# What a Binder Needs to Hold a DUF1508 Domain

Our target is a DUF1508 domain-containing protein from Flavobacteriaceae. Every structure and every outcome below is computed from modeled complexes of target and binder; nothing here is measured.

Target sequence: MALFVISKQESGNYRFTFTLRKGNPVLTGISCREKPDCEAIIAAMKEHIGLFTVTRKHTPSGRYFFRLSRGGLVLATSRKFTTLLRLSKAIENVTEQIAEAEILDFSGNEDVFAGSSR

Starting binder, a 73-residue minibinder: QLDASRGRMTVRNFRRLLRRFNIRMPDEIAEPLFYFFRWYFFGPFDEDDDGASGIDAAEFEEDFREFLRRQRQ

Computed backbone of the complex, before any changes:
């Protein structure tokens, strides 16, 4: 199961990561001062990933990564990859898996367990 | 610091840790969540190295406890 995780950073800002079924997190979202903005980006990615612009980048060290943008704003940045083939595969996997991802929010005051009542 | 002697952190041990903290989630989520925390505490990792060098379970548990504590503030 692919997974979004929302966590609070030391700054008090909110940020998400996106992890495919296996392996290190593939995407890191922008830092959001307000949690609803973080949640809105996640919802947009789950519902409308095809409307995002994918920009491929190459670093001076010979690595590759991509950025996801909408409305001229970069909203997430990928991990780095050693080859273009791995980069392209990662873009494909994100596109295929993101709609069905679960969301875990560790930043709230809610119990992470569903213990209190049925 | 002395070796924790708890051995290495695995997905199985992570599922047990979640239960100890009364965190319920579908089993199919526990694995990607483990990779998130592995990355969060000890990353970034540049390679697709599955890592013969595992992660110390005691360090992982201590970091996990601190993570939950900080998120609740």
């Amino acid at each position: 199961m692919a997974l979004f995780v929302i966590s609070k950073q030391e700054s008090g800002n909110y940020r998400f990561t996106f992890t495919l079924r296996k392996g290190n997190p593939v995407l890191t979202g922008i830092s959001c001062r307000e949690k609803p903005d973080c949640e809105a980006i996640i919802a947009a990615m789950k519902e409308h990933i095809g409307l995002f612009t994918v920009t491929r980048k190459h670093t001076p060290s010979g690595r590759y990564f991509f950025r996801l943008s909408r409305g001229g704003l970069v909203l997430a940045t990928s991990r780095k990859f050693t080859t273009l083939l791995r980069l392209s595969k990662a873009i494909e996997n994100v596109t295929e898996q993101i709609a069905e991802a679960e969301i875990l929010d560790f930043s709230g005051n809610e119990d992470v367990f569903a213990g209190s009542s049925r | 610091q002395l070796d924790a002697s708890r051995g290495r952190m695995t997905v199985r041990n992570f599922r047990r840790l979640l239960r100890r903290f009364n965190i319920r989630m579908p089993d199919e989520i526990a694995e990607p969540l483990f990779y998130f925390f592995r990355w969060y505490f000890f990353g970034p990792f540049d390679e697709d190295d599955d890592g013969a060098s595992g992660i110390d379970a005691a360090e992982f548990e201590e970091d996990f406890r601190e993570f939950l504590r900080r998120q609740r503030q």

How does the starting design sit? Its second helix supplies much of the contact surface. The binder's I29, P32 and L33 rest on a patch that includes the target's L3, T19, L104 and F106, while F36 and W39 reach T17. On the third helix, F67 and L68 meet the target's F106, and Q71 hydrogen-bonds to the backbone of K8. Between these helices runs an acidic loop, where E47 pairs with the target's R63 and D48 with R79 and R86. Greasy contacts, then, with charged ones at the side.

Each candidate changes the best design so far. Try to answer before reading on.

## 1. Y40->V, E47->Q, L68->Q

Problem: On the binder, Y40 only grazes the target's S7 and K8, E47 forms a salt bridge with R63, and L68 packs against F106. Relative to the best design so far, would these three substitutions together be expected to raise or lower binding?

Solution: Lower it, most likely, and by a large margin. The model finds no placement it trusts, so there are no new contacts to read. A likely reason is that Q47 has no charge to pair with R63 and Q68 puts a polar group against F106, though the trio cannot be separated. The starting design stays the best so far.

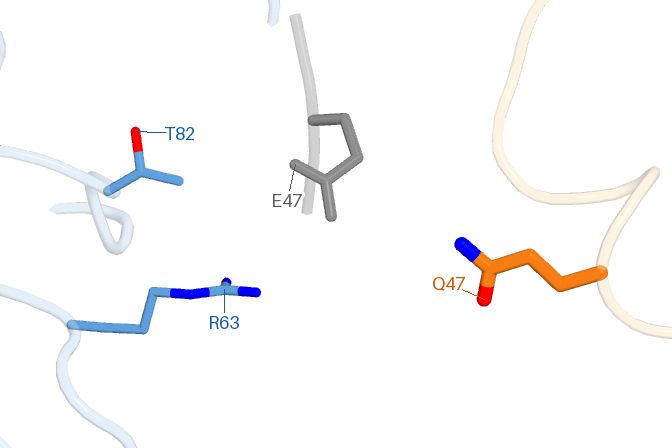
Close-up of E47->Q, with the variant laid onto the earlier design's pose: old side chain gray, new one orange, target residues R63 and T82 blue. Throughout, dashed lines are the polar contacts of just the one model drawn; only those that persist from model to model count as bonds in the text.

## 2. F36->S, F37->L, D46->H

Problem: F36 packs on the target's V5 and T17, its neighbor F37 packs on F106, and D46 in the loop lies loosely near R63 and R79. Does this variant gain or lose affinity for the target?

Solution: It loses affinity, by a wide margin in the prediction. Again no reliable pose emerges. S36 is small and polar where a large aromatic ring had covered V5 and T17, which probably hurts; the shares of L37 and H46 remain unknown. The starting design is kept.

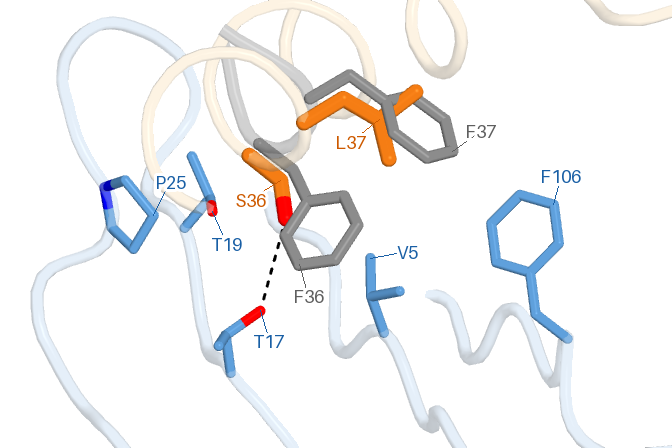
Close-up of F36->S and F37->L, with target residues V5, T17, T19, P25 and F106.

## 3. L33->H, F67->A

Problem: L33, on the second helix, nestles among the target's L3, L104 and F106. F67, on the third, packs on S7 and F106. Is binding preserved when both are substituted?

Solution: No, it's predicted to be greatly reduced, and the binder's placement becomes uncertain. The likely reason is lost greasy contact: H33 is more polar than leucine, and A67 is far smaller than phenylalanine. Which loss matters more, this pair cannot say. The best design so far is unchanged.

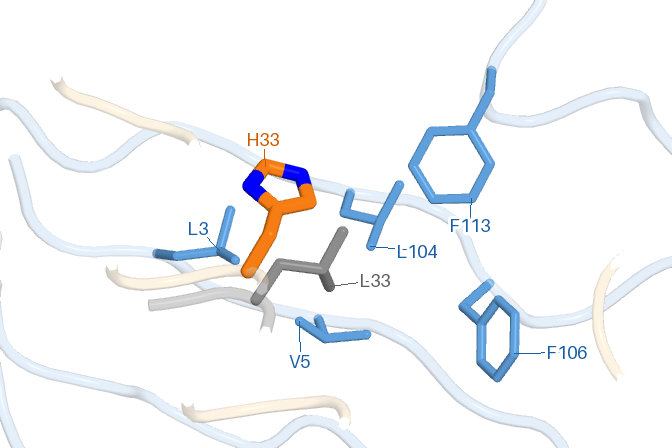
Close-up of L33->H, with target residues L3, V5, L104, F106 and F113.

## 4. P26->S, G54->D

Problem: Both residues lie in binder loops, and neither has a lasting contact with the target. Would substituting them be expected to raise or lower binding?

Solution: Raise it, most likely, by a clear step. Yet S26 and D54 touch nothing on the target either. Elsewhere, the backbone of D49 now hydrogen-bonds to the target's N24, while F67 gives up S7 and keeps F106. These contacts don't explain the gain, and the two substitutions can't be credited separately. Both are carried forward in the new best design so far.

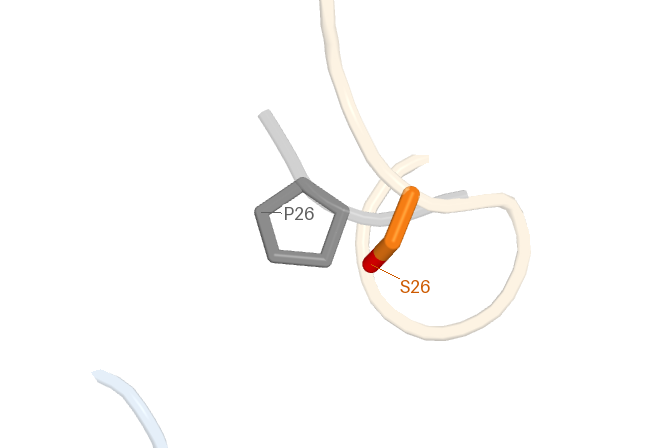
Close-up of P26->S, where no target residue is close enough to be drawn.

## 5. F67->D

Problem: Here is F67 again, now alone. In the current pose it packs on the target's F106. Does the D67 variant gain or lose affinity?

Solution: It loses affinity, and the predicted drop is large. D67 has no steady contact with the target, and although the binder's F37 picks up F113, that doesn't make up for it. The probable reason is that a small, charged side chain is a poor partner for the greasy ring of F106. Because this is a single substitution, the loss belongs to position 67. Candidate 4 remains the best design so far.

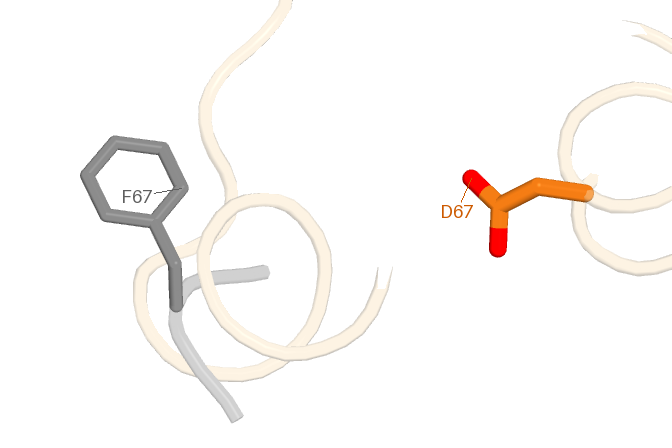
Close-up of F67->D, with the old binder laid onto the new pose and no target residue close enough to be drawn.

## 6. R38->N, F67->V

Problem: R38, on the second helix, hydrogen-bonds to the target's N24, and F67 packs on F106. Is binding preserved with N38 and V67?

Solution: No, it's expected to be much reduced, with no dependable pose. V67 is greasy, but it is smaller than phenylalanine and has no aromatic ring, so lost contact with F106 is a reasonable suspicion. N38 may contribute too; the pair doesn't tell us. Candidate 4 still leads.

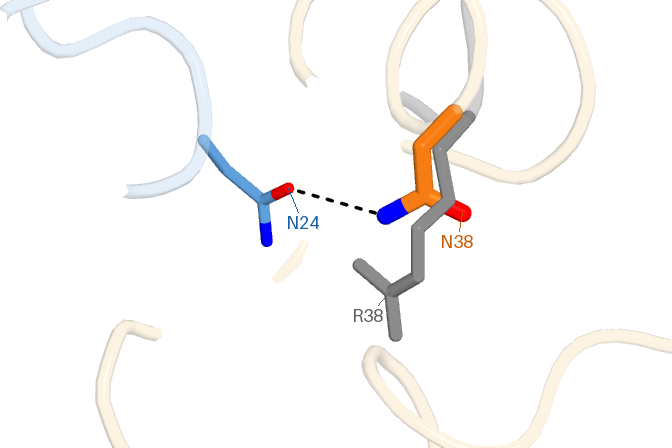
Close-up of R38->N, with target residue N24.

## 7. R70->F

Problem: R70 sits near the end of the third helix. It paired with the target's E10 in the starting design, but has no steady contact in the current one. Would F70 be expected to raise or lower binding?

Solution: Raise it, most likely, by a clear step. F70 now packs across the target's K8, Q9 and E10. Nearby, F67 regains S7 and L68 regains F106, while W39 adds N24. The likely reason is that a broad aromatic ring covers this strand where the arginine had found no lasting hold. F70 joins S26 and D54 in the new best design so far.

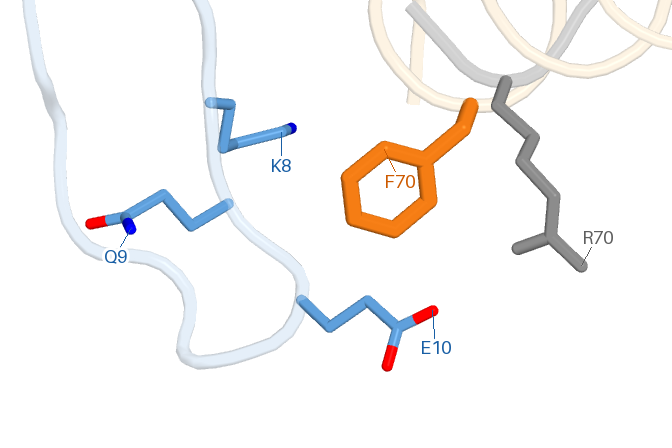
Close-up of R70->F, with target residues K8, Q9 and E10.

## 8. D48->E, F70->T

Problem: D48 forms a salt bridge with the target's R86 and a hydrogen bond with T82. F70 covers K8, Q9 and E10. Does the variant carrying E48 and T70 gain or lose affinity?

Solution: It loses affinity, heavily, by the prediction. E48 keeps both the salt bridge and the hydrogen bond, but T70 touches nothing steadily, and the backbone of E47 lets go of R79. The smaller, more polar threonine probably can't replace the ring's contact, though E48 may share the blame. Candidate 7 stays the best design so far.

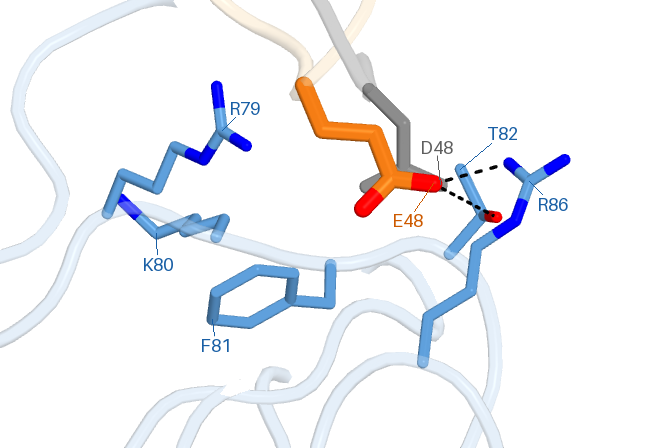
Close-up of D48->E, with target residues R79, K80, F81, T82 and R86.

## 9. R38->E

Problem: R38 returns by itself, still hydrogen-bonded to the target's N24. Is binding preserved when its positive charge becomes a negative one?

Solution: No, it's predicted to be reduced, plainly though not drastically. E38 only grazes N24. Around it, the binder's E31 loses its salt bridge with the target's R21, and P32 loses its packing there. The lost hydrogen bond is a plausible part of the reason. Candidate 7 is kept.

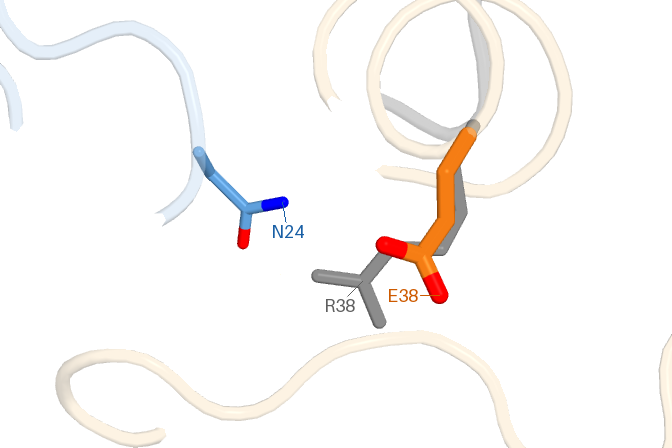
Close-up of R38->E, with target residue N24.

## 10. E47->D, D48->N, Q71->H

Problem: E47 pairs with the target's R63, D48 pairs with R86, and the side chain of Q71 hydrogen-bonds to the backbone of K8. Would these three substitutions be expected to raise or lower binding?

Solution: Lower it, most likely, and by a lot. D47 keeps its salt bridge, but N48 makes only loose contacts, and H71 trades the K8 backbone for that of F106. F67, L68 and W39 also lose contacts. Neutral N48 cannot form a salt bridge with R86, which probably costs something, but the three effects are tangled. Candidate 7 still stands.

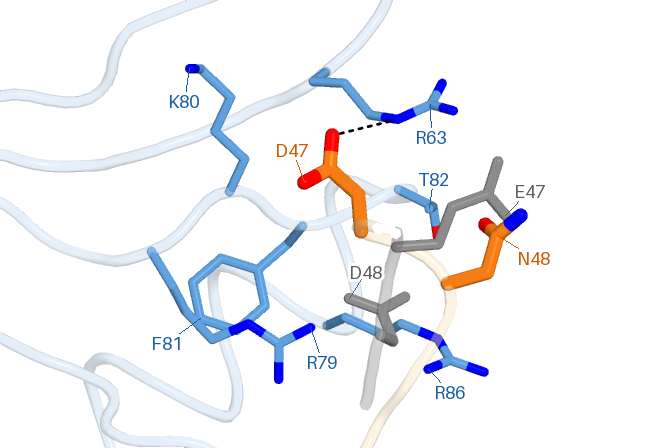
Close-up of E47->D and D48->N, with target residues R63, R79, K80, F81, T82 and R86.

## 11. R15->I

Problem: R15 belongs to the first helix and has no steady contact with the target. Does I15 gain or lose affinity?

Solution: Neither; affinity is predicted to stay about the same. I15 makes no steady contact either, so the likely reason is simply that this position lies outside the interface. The substitution isn't carried forward.

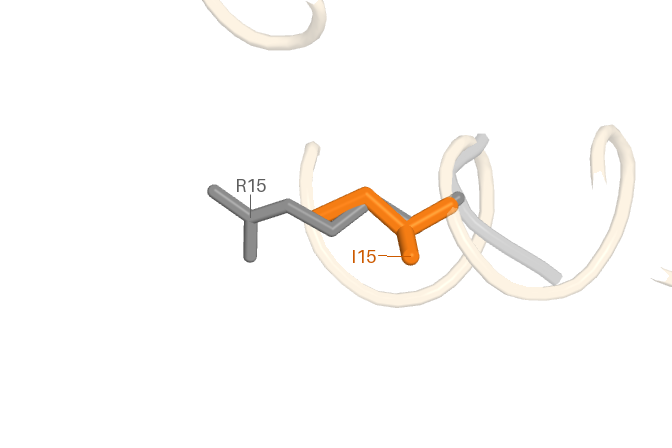
Close-up of R15->I, where no target residue is close enough to be drawn.

## 12. M25->V, A58->E, E62->R

Problem: M25 packs on the target's L104, while A58 and E62, on the third helix, have no lasting contact. Is binding preserved when all three change?

Solution: Preserved and improved, the prediction says, by a clear step. V25 still packs on L104; E58 and R62 touch nothing steadily. The loop shifts its partners: the backbone of F45 hydrogen-bonds to N24, and E47 leaves R63 to hydrogen-bond with T82. R38 loses its bond to N24. The contacts don't show which substitution helps, so the credit stays shared. All three are carried forward in the new best design so far.

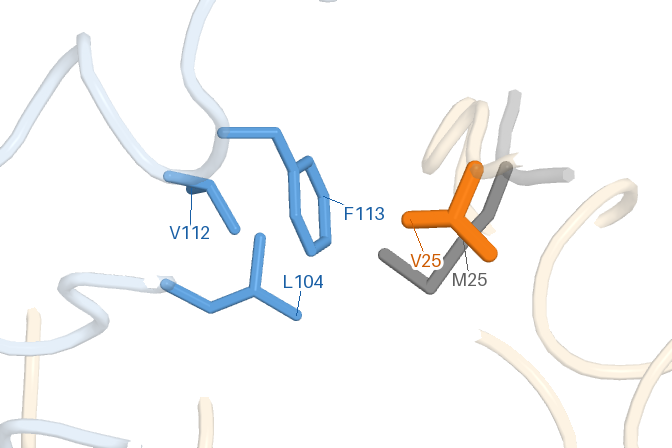
Close-up of M25->V, with target residues L104, V112 and F113.

## 13. W39->I, F67->D

Problem: W39 packs on the target's T17 and P25, and F67 on S7 and F106. Would I39 and D67 be expected to raise or lower binding?

Solution: Lower it, most likely, by a large margin, with no settled pose. D67 had already proved costly alone, probably because its charge suits F106 badly. Whether I39 adds to the damage can't be judged here. Candidate 12 remains the best design so far.

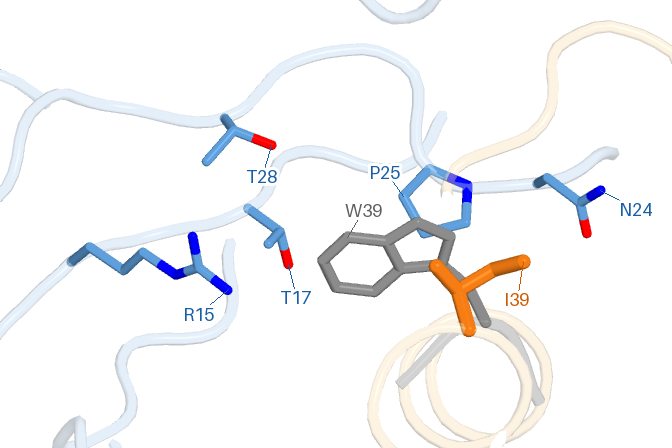
Close-up of W39->I, with target residues R15, T17, N24, P25 and T28.

## 14. E28->L, F37->Y, R72->E

Problem: E28 brushes the target's M1, F37 packs on F106, and R72 brushes N109. Does this triple variant gain or lose affinity?

Solution: It loses affinity, and the predicted loss is large. The model offers no trustworthy pose. Y37 keeps the ring but adds a polar hydroxyl near F106, one possible reason among three that can't be separated. Candidate 12 stays in place.

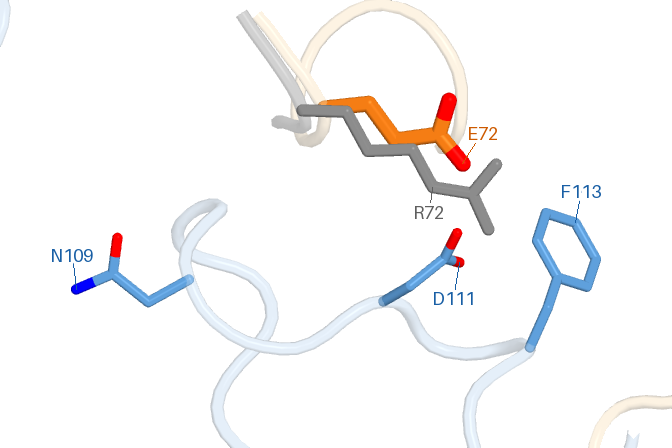
Close-up of R72->E, with target residues N109, D111 and F113.

## 15. I29->E, F70->D

Problem: I29 packs on the target's M1, L3, E102 and L104, and F70 on K8, Q9 and E10. Is binding preserved with two acidic residues in their place?

Solution: No, it's predicted to be plainly reduced. E29 keeps E102 and L104 but loses M1 and L3, and D70 has no steady contact. Charge is the likely trouble: E29 lies close to the target's E102, and like charges repel. The two losses remain unseparated. Candidate 12 is kept.

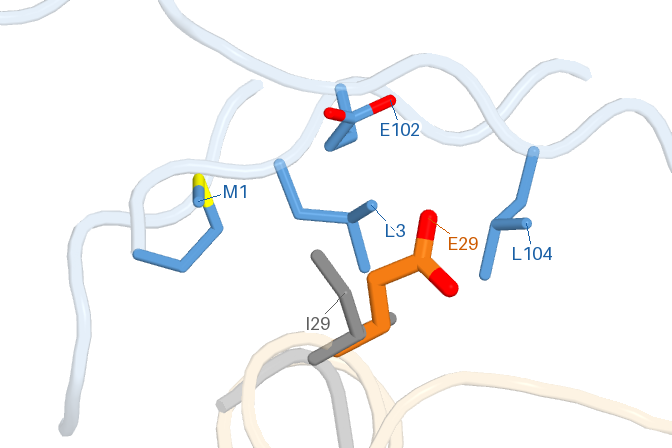
Close-up of I29->E, with target residues M1, L3, E102 and L104.

## 16. P32->T

Problem: P32 packs on the target's L3, T19 and R21. Would threonine there be expected to raise or lower binding?

Solution: Lower it, most likely, by a plain step. T32 keeps L3 and T19, and its side chain gains a hydrogen bond to the backbone of M1. But it loses R21, as does E31, whose salt bridge disappears. The new hydrogen bond probably doesn't repay the lost contacts. Candidate 12 still leads.

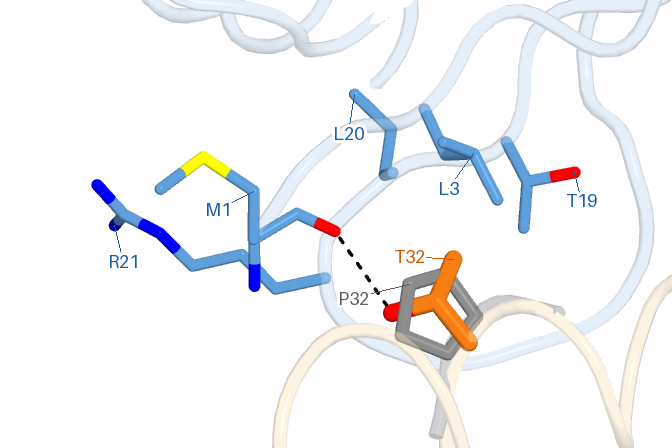
Close-up of P32->T, with target residues M1, L3, T19, L20 and R21.

## 17. Y35->W, W39->L, F70->D

Problem: Y35 packs on the target's K22 and G23, W39 on T17 and P25, and F70 on K8, Q9 and E10. Does the variant with all three substitutions gain or lose affinity?

Solution: It loses affinity, by a large predicted margin. W35 moves its contact to G23 and N24, L39 keeps only P25, and D70 holds nothing steadily. Less aromatic cover at 39 and 70 is a likely reason, but the shares are unknown. Candidate 12 remains the best design so far.

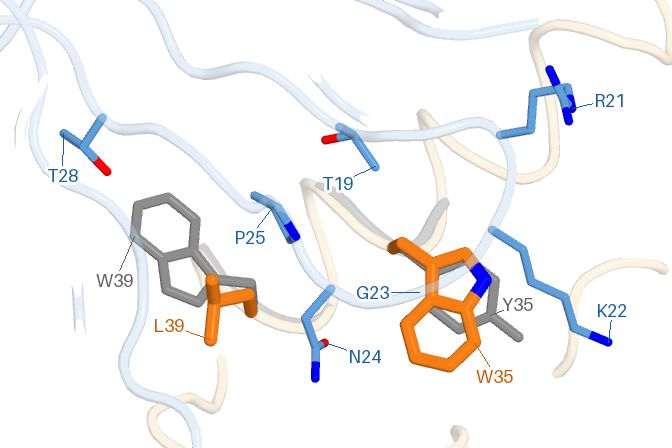
Close-up of Y35->W and W39->L, with target residues T19, R21, K22, G23, N24, P25 and T28.

## The best design overall

Candidate 12 finishes as the best, carrying P26->S, G54->D, R70->F, M25->V, A58->E and E62->R. It is predicted to bind far better than the starting design.

Final binder sequence: QLDASRGRMTVRNFRRLLRRFNIRVSDEIAEPLFYFFRWYFFGPFDEDDDGASDIDAEEFERDFREFLRFQRQ

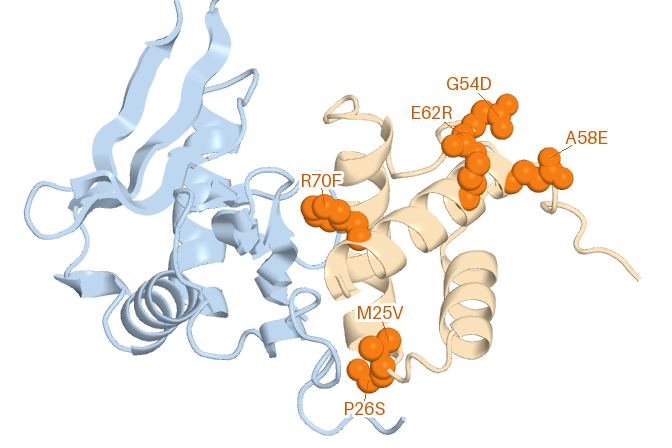
The whole final complex, with the target pale blue, the binder pale orange, and the side chains that differ from the start shown as orange spheres.

## What this target wants from a binder

The predictions favor a greasy, largely aromatic face. Position 67 is the clearest case: phenylalanine belongs against the target's F106, and aspartate alone costs a great deal. Alanine and valine also appear in failed combinations. At 70, phenylalanine over K8, Q9 and E10 helps by itself, while threonine and aspartate appear only in weaker combinations.

Along the second helix, keep I29, P32, L33, F36, F37 and W39. Only P32 is tested alone, so the case for the others rests on their contacts and on mixed substitutions. Avoid acid at 29, near the target's E102. At 38, avoid glutamate; arginine is favored there, even though its bond to N24 is absent from the final pose.

In the loop, acidic E47 and D48 suit the target's basic R86, and Q71 suits the backbone of K8, again with support only from combinations. Finally, don't ignore residues outside the contact surface: two of the improvements include them, for reasons the contacts leave open.